Researcher: What is the target, and where does the binder sit?

Modeller: It is a methylated-DNA--[protein]-cysteine S-methyltransferase, a DNA repair protein, from Gammaproteobacteria. The site spans several helices and loops and is rich in arginine. All structures and outcomes here are computed, not measured in a laboratory.

Researcher: The target sequence is: MRKIDIVPPTVRARLEDRDRTPARGRSLTAGFASSPLGRLMLAEVDGALCRVGYVDARERGHDPRGRPALEADEAENRQWQRLARRWPGARLERDDEWAQGRADGLFSSGGGSVDVLLRGTAFQLAVWKALLGVPAGSTESYGGLAQRVRKPGASRAVGGAMNANPVAWLVPCHRIVAGDGGLCGYGGGLSRKRRLLAAEGIAAA

The starting minibinder, of 69 residues, is our first parent sequence: EKKFLDFLKKNKDDEEEAMEEIKKAGPKGYKKIRKALKKGDKEVMSVVANIIENGDDDFVDEFKKRIKE

This is the structural model for those sequences.
Amino acid sequence: MRKIDIVPPTVRARLEDRDRTPARGRSLTAGFASSPLGRLMLAEVDGALCRVGYVDARERGHDPRGRPALEADEAENRQWQRLARRWPGARLERDDEWAQGRADGLFSSGGGSVDVLLRGTAFQLAVWKALLGVPAGSTESYGGLAQRVRKPGASRAVGGAMNANPVAWLVPCHRIVAGDGGLCGYGGGLSRKRRLLAAEGIAAA
Amino acid sequence: EKKFLDFLKKNKDDEEEAMEEIKKAGPKGYKKIRKALKKGDKEVMSVVANIIENGDDDFVDEFKKRIKE
């Protein structure tokens, strides 16, 4: 309880192809928590984390006069809706006390690993598995990631899969940068991406 | 038409491209999607699922309503 470390712990990932394994009949525990990375949504299924989402980071759009940030309740409702959409027919039970305890554990120093279940299309799973192979302190380009999944020239589709990353931070899409080292986008916002890369010792921020 | 659905299937891993094409097709595009879903077209079902799971929140809210009409 003495150190807070925003470098992600080691992940043990199980992969589920959503076209082969239906979500119907599954039970998820989900909730919201405060963390060193801001307000998070967490969810688990079968004891493995299946969702880590930044509640306040979703920048939906633009507006000539600026679209205001979502109110806290609306932002949480959006995260809940996204979880429900990704687990159609599953039972979702809200438990914020569980979520807070889980988040506290994730950010407490002391090492260890965390079990994660990633559910997605075969292409998404390939991209997320390749992301897990990018170690802390390293970066990869979108094009390089596309080559790793044997889809050279598919950088835009890779970007889509990264945007669909269900377990932010732990599946380290923050480590993917432009070919020239520029930050590009991040679902959690560029300020958060810079913090994560800096914590990993990367000066390319 | 078949060109519209074939485009969606060809771009099944790019939900942004699919959403833009659906926006261009308008109500006729939704009608084609509904018809394909009724026929049990598994490729269209997978594209629809990917859009619902990963698409922009506002688009998905409207999309879900329209494919159920």
């Amino acid at each position: 309880m003495r150190k807070i470390d925003i470098v992600p712990p080691t992940v043990r990932a199980r992969l589920e192809d959503r076209d082969r394994t239906p979500a119907r009949g599954r039970s998820l525990t989900a909730g919201f928590a405060s963390s060193p990375l801001g307000r998070l949504m967490l969810a688990e299924v079968d004891g493995a984390l299946c969702r880590v989402g930044y509640v306040d980071a979703r920048e939906r759009g633009h507006d000539p006069r600026g679209r205001p940030a979502l109110e806290a309740d609306e932002a949480e409702n959006r995260q809940w809706q996204r979880l429900a959409r990704r687990w159609p027919g599953a039972r979702l039970e809200r438990d914020d006390e569980w979520a807070q305890g889980r988040a506290d554990g994730l950010f407490s120093s002391g090492g260890g690993s965390v079990d994660v279940l990633l559910r997605g299309t075969a292409f998404q799973l390939a991209v997320w598995k390749a992301l897990l192979g990018v170690p802390a302190g390293s970066t990869e380009s979108y094009g390089g990631l596309a080559q790793r999944v044997r889809k050279p020239g598919a950088s835009r589709a890779v970007g889509g899969a990264m945007n669909a990353n269900p377990v932010a931070w732990l599946v380290p899409c923050h480590r993917i940068v432009a070919g020239d080292g520029g930050l590009c986008g991040y679902g959690g916002g560029l300020s958060r991406k810079r913090r994560l890369l800096a914590a990993e010792g990367i000066a390319a921020a | 038409e078949k060109k519209f659905l074939d485009f969606l299937k060809k771009n099944k891993d790019d939900e942004e491209e699919a959403m833009e094409e659906i926006k261009k097709a308008g109500p006729k595009g939704y009608k084609k999607i509904r018809k394909a879903l009724k026929k049990g077209d598994k490729e269209v079902m997978s594209v629809v699922a990917n859009i619902i799971e990963n698409g922009d929140d506002d688009f998905v809210d409207e999309f879900k309503k329209r494919i159920k009409e």

What happens with K to E at position 3 and N to D at position 50 of the binder?

Modeller: K3 in helix 1 has no steady target contact, while N50 in helix 4 hydrogen bonds to target Q124. The candidate scores below the parent sequence and is dropped. It has no reliable pose, but one possible cause is that aspartate lacks asparagine's hydrogen bond donor.

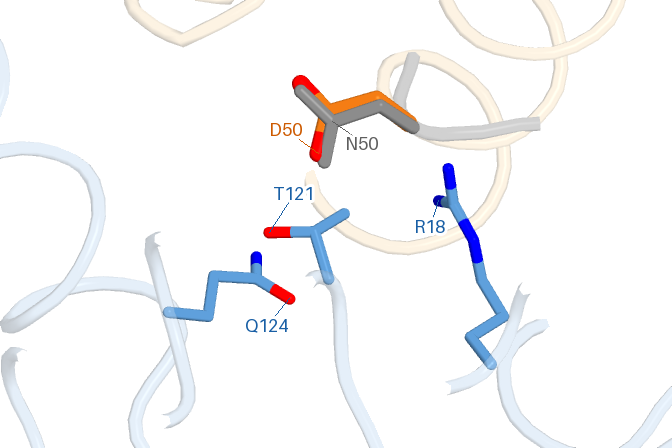
N to D at position 50 near target R18, T121 and Q124, with the old side chain gray, the new one orange and target residues blue. Dashes in these pictures mark polar contacts in a single prediction; some don't hold up in repeat predictions, and the text doesn't count them.

Researcher: And D to V at position 13 with D to Q at position 58?

Modeller: Loop residue D13 rests against target F123, and D58 in helix 5 forms salt bridges with target R67 and R78. Predicted affinity decreases sharply. The binder's placement is uncertain; removing negative charge may weaken its attraction to this positive surface.

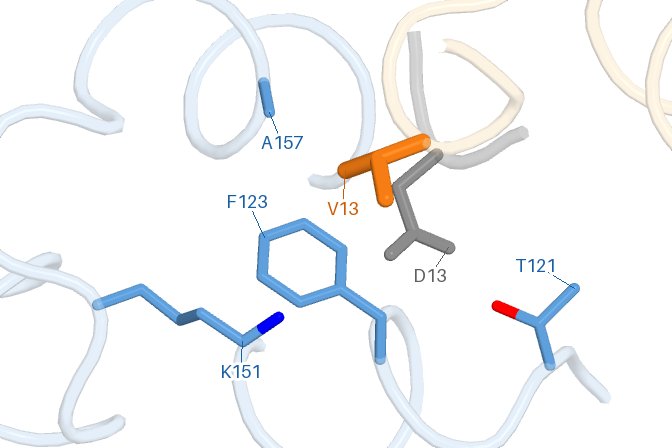
D to V at position 13, overlaid on the parent pose, near target F123 and K151.

Researcher: What about D to Y at position 14 and S to Q at position 46?

Modeller: Loop residue D14 packs and pairs charges with target R156, while S46 in helix 4 hydrogen bonds to target D19 and, through backbone, R18. This candidate is far less likely to bind, by the model. No dependable pose emerges, and either the lost charge or the added bulk could be responsible.

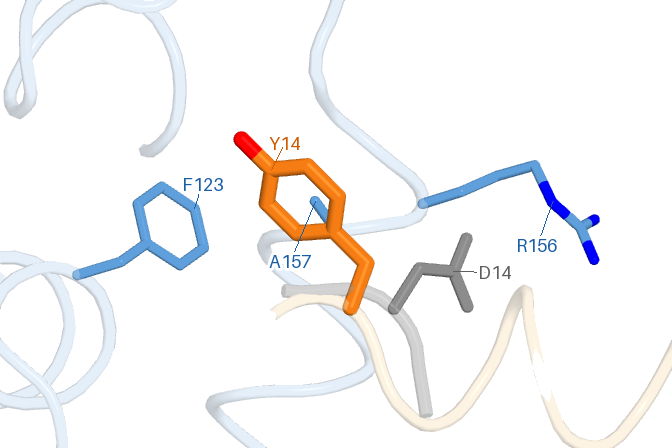
D to Y at position 14, with target F123, R156 and A157.

Researcher: How does I to S at position 52 with D to R at position 56 fare?

Modeller: I52 in helix 4 lies against target R85 and makes a backbone hydrogen bond to it; loop residue D56 has no steady partner. The pair is computed to be strongly unfavorable. The new contacts are uncertain, but serine offers less packing surface, and arginine may repel the target's arginines.

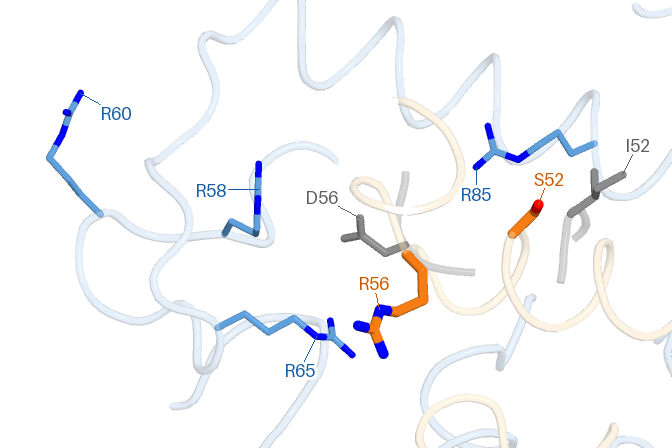
I to S at position 52 and D to R at position 56, with target R58, R65 and R85.

Researcher: And I to D at position 52 with V to Q at position 60?

Modeller: Both I52 and V60, in helix 5, pack against target R85. The candidate comes out far behind in the prediction, without a trustworthy pose. Arginine has a hydrocarbon stem, so nonpolar contact may matter more here than an extra acid.

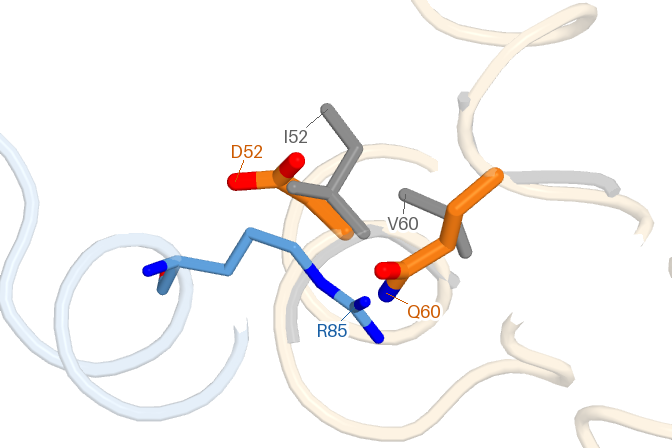
I to D at position 52 and V to Q at position 60, overlaid on the parent pose beside target R85.

Researcher: What of D to E at position 13 and E to V at position 15?

Modeller: D13 contacts target F123, and E15 in helix 2 grazes target G160. The candidate scores about level with the parent sequence, which stays. E13 still meets F123 and adds a hydrogen bond to target T121, while V15 makes no lasting contact. The longer acid seems an adequate substitute.

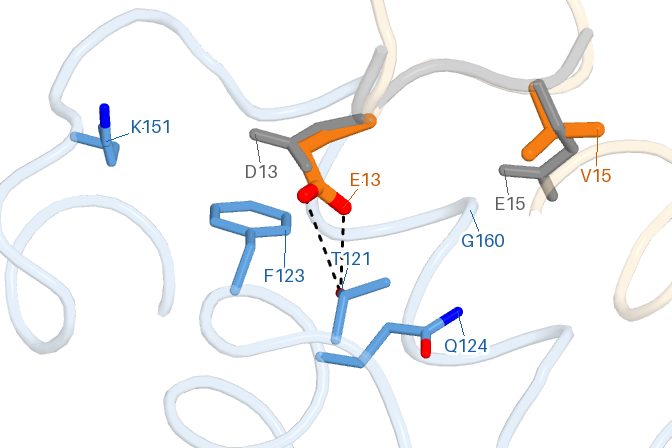
D to E at position 13 and E to V at position 15, with target T121, F123 and G160.

Researcher: And E to A at position 17 with M to E at position 45?

Modeller: E17 in helix 2 forms a salt bridge with target R156; M45 in helix 4 has no steady contact. Predicted affinity is essentially unchanged, and neither change is kept. Neither new residue engages the target, though binder E53 gains a backbone hydrogen bond to target R86. The E17 bridge appears dispensable.

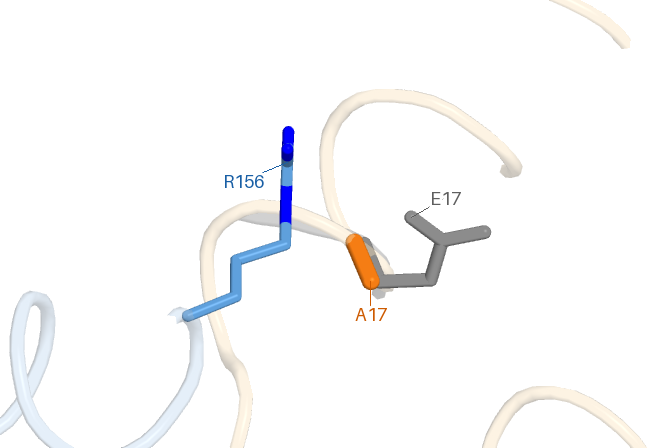
E to A at position 17, with target R156.

Researcher: What follows from E to D at position 17 and N to H at position 54?

Modeller: E17 pairs with target R156, and N54 in helix 4 hydrogen bonds to target R86 and sits against A164. The candidate scores far below the parent sequence and cannot be placed reliably. Since position 17 tolerates alanine in another pairing, a poorly fitting histidine ring is the likelier cause, though unproven.

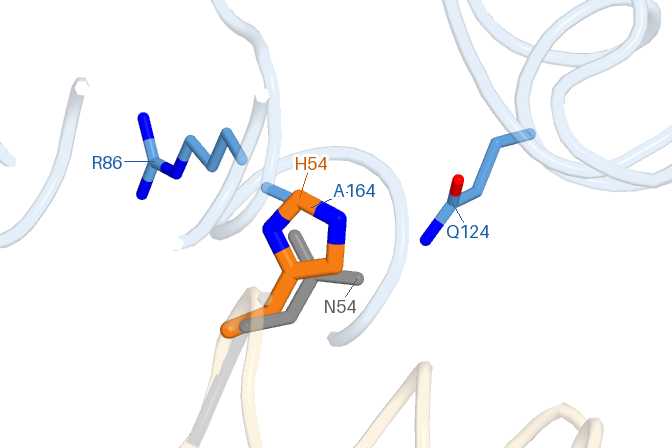
N to H at position 54, with target R86, Q124 and A164.

Researcher: And D to E at position 13 with V to K at position 60?

Modeller: D13 touches target F123, and V60 touches target R85. Predicted affinity decreases greatly, with no clear pose. E13 is tolerated in an earlier candidate, so suspicion falls on lysine bringing positive charge beside R85.

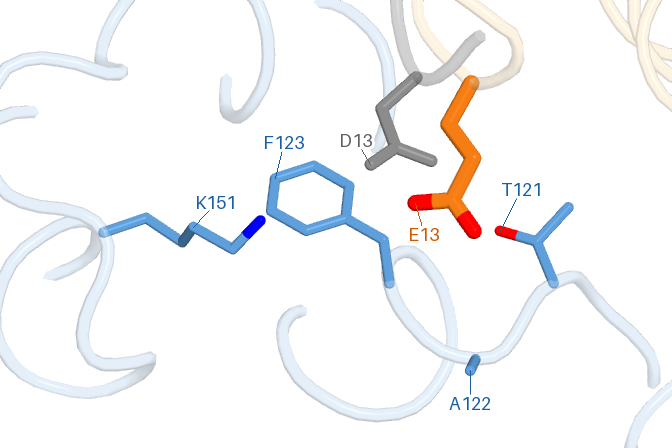
D to E at position 13, overlaid on the parent pose, near target T121, F123 and K151.

Researcher: What about E to A at position 17 and K to E at position 64?

Modeller: E17 bridges to target R156, and K64 in helix 5 just brushes target R85. This candidate comes out far ahead in the prediction and becomes the parent sequence. A17 only grazes R156, while E64 forms a salt bridge with R85. Binder D61 also gains a bridge to R85, and binder D57 trades its R85 bridge for target R78. Binder I52 and G55 lose their backbone hydrogen bonds to R85, and E53 gains one to target R86. Turning repulsion into attraction at position 64 probably explains the gain, although that change is never tested alone.

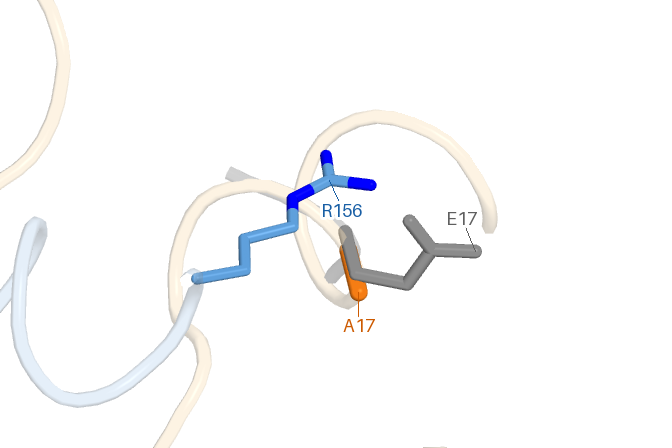
E to A at position 17, beside target R156.

Researcher: How about D to E at position 14 and D to Y at position 61?

Modeller: D14 packs and pairs with target R156, and D61 in helix 5 bridges target R78 and R85. The changes are computed to be highly unfavorable, leaving the pose uncertain. Tyrosine cannot replace those salt bridges, and glutamate may be too long at position 14.

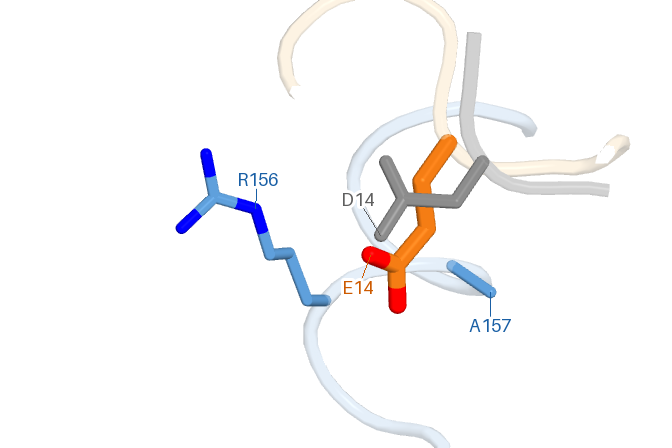
D to E at position 14, with target R156 and A157.

Researcher: And E to W at position 16 with A to Y at position 17?

Modeller: In helix 2, E16 leans on target R156, which A17 hardly reaches. The candidate is much less likely to bind, by the model. Y17 packs against R156, W16 finds no steady partner, and binder D14 loses its bridge to R156. Aromatic packing seems a poor exchange for that charge pair.

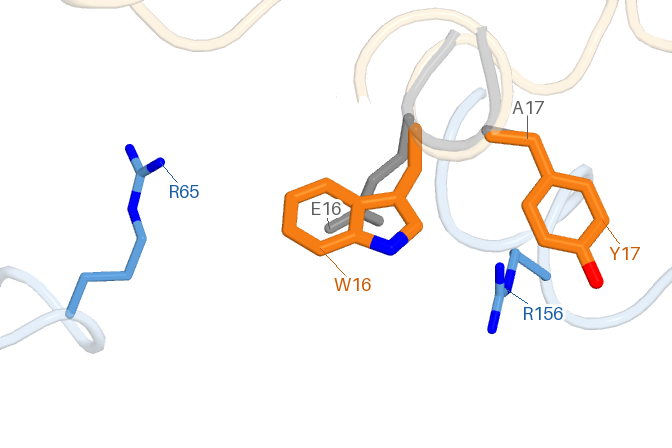
E to W at position 16 and A to Y at position 17, with target R65 and R156.

Researcher: What do V to I at position 47 and A to Q at position 49 do?

Modeller: Both lie in helix 4, where V47 has no steady target contact and A49 lightly touches target R18. Predicted affinity increases, making this the parent sequence. I47 still has no target partner, but Q49 packs against R18 and hydrogen bonds to the backbone of target R85. Binder S46 gains a hydrogen bond to R18, while E53 loses its backbone bond to target R86 and a bridge to target R119. Glutamine's reach and polar tip plausibly help, though isoleucine may contribute.

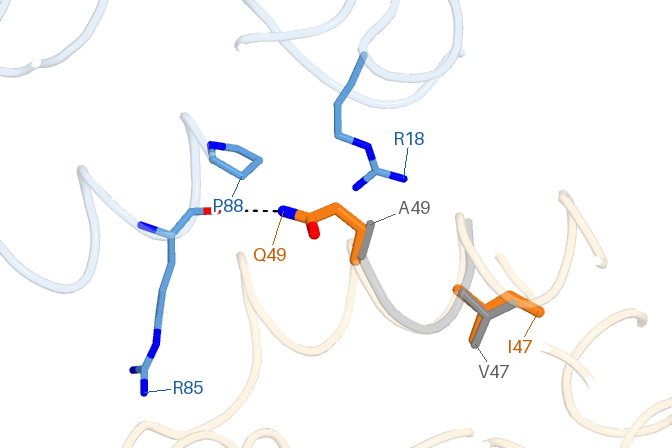
V to I at position 47 and A to Q at position 49, with target R18, R85 and P88.

Researcher: And E to I at position 53 with D to A at position 61?

Modeller: E53 in helix 4 lies against target R18 and R86, forming a salt bridge with R18; D61 bridges target R78 and R85. The candidate scores far below the parent sequence. I53 keeps the packing, A61 loses contact, and binder Q49 gives up its earlier contacts to hydrogen bond with R18, as binder N50 now does. The missing salt bridges are the likely cost.

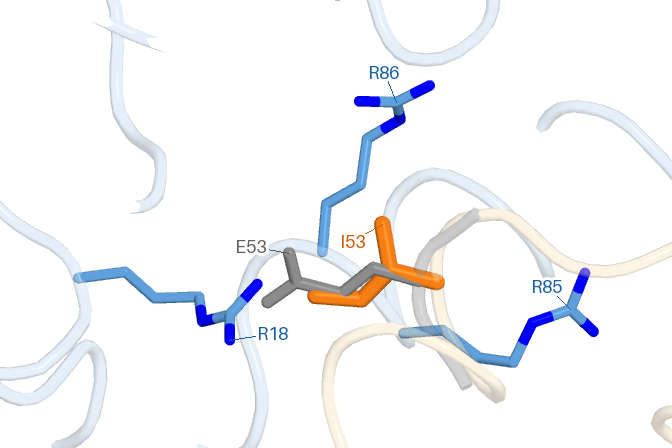
E to I at position 53, with target R18, R85 and R86.

Researcher: What about K to E at position 3 and E to K at position 16?

Modeller: K3 has no target partner, and E16 now only skims target R156. The prediction is about even, so the parent sequence stays. E3 makes no steady contact, K16 brushes target R156 and N163, and binder D56 loses a bridge to target R67. Both changed positions appear peripheral, which points to position 50 as the first candidate's problem.

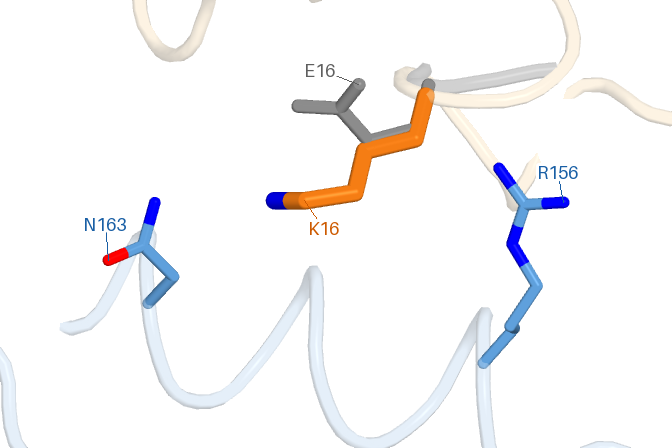
E to K at position 16, with target R156 and N163.

Researcher: And E to K at position 16 with K to A at position 32?

Modeller: E16 skims target R156, and K32 in helix 3 has no steady contact. Predicted affinity is about the same, and neither change is kept. K16 grazes R156 and A32 has no partner. Binder D56 and D58 lose bridges to target R67, so the contacts do not readily explain the even result.

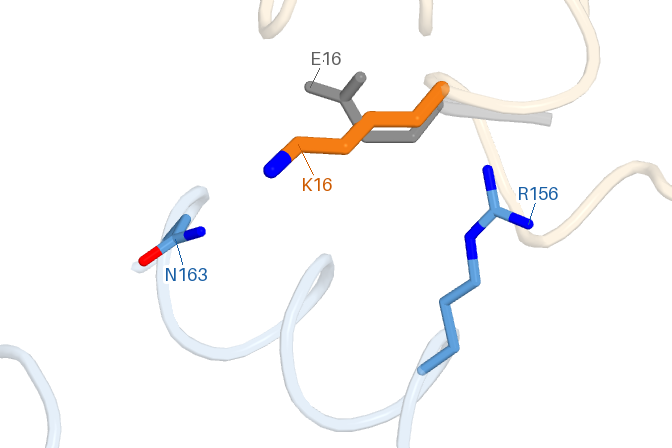
E to K at position 16, near target R156 and N163.

Researcher: Which design is best overall?

Modeller: The one carrying E to A at position 17, V to I at position 47, A to Q at position 49 and K to E at position 64. It scores far above the start, with a confidently predicted interface.

Its sequence is: EKKFLDFLKKNKDDEEAAMEEIKKAGPKGYKKIRKALKKGDKEVMSIVQNIIENGDDDFVDEFEKRIKE

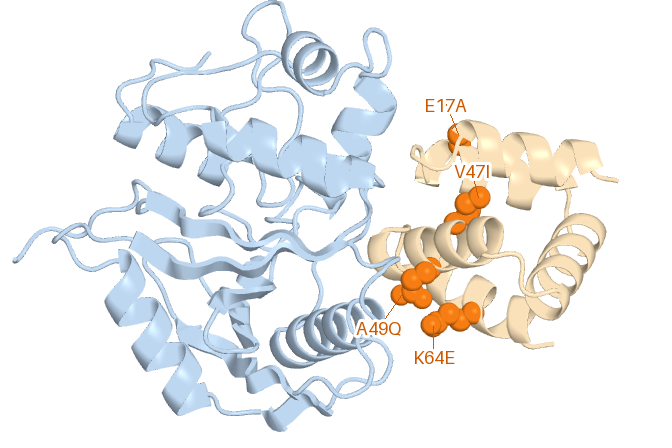
The final complex, with the target pale blue, the binder pale orange and side chains that differ from the start as orange spheres.

Researcher: What does this target want from a binder?

Modeller: The predictions favor acids facing its arginines. In binder helix 5, D57, D61 and E64 engage target R78, R82 and R85; elsewhere, binder E53 pairs with target R18 and binder D14 with target R156. They also favor nonpolar I52 and V60 against target R85, and neutral polar side chains along helix 4: S46, Q49, N50 and N54. Binder position 13 appears to accept either acid, and positions 3 and 16 either charge.

Because the changes come in pairs, these individual roles remain inferences. The predictions argue against removing the central acids, placing positive charge near target R85, making the nonpolar pair polar, or crowding target R156 with aromatic rings.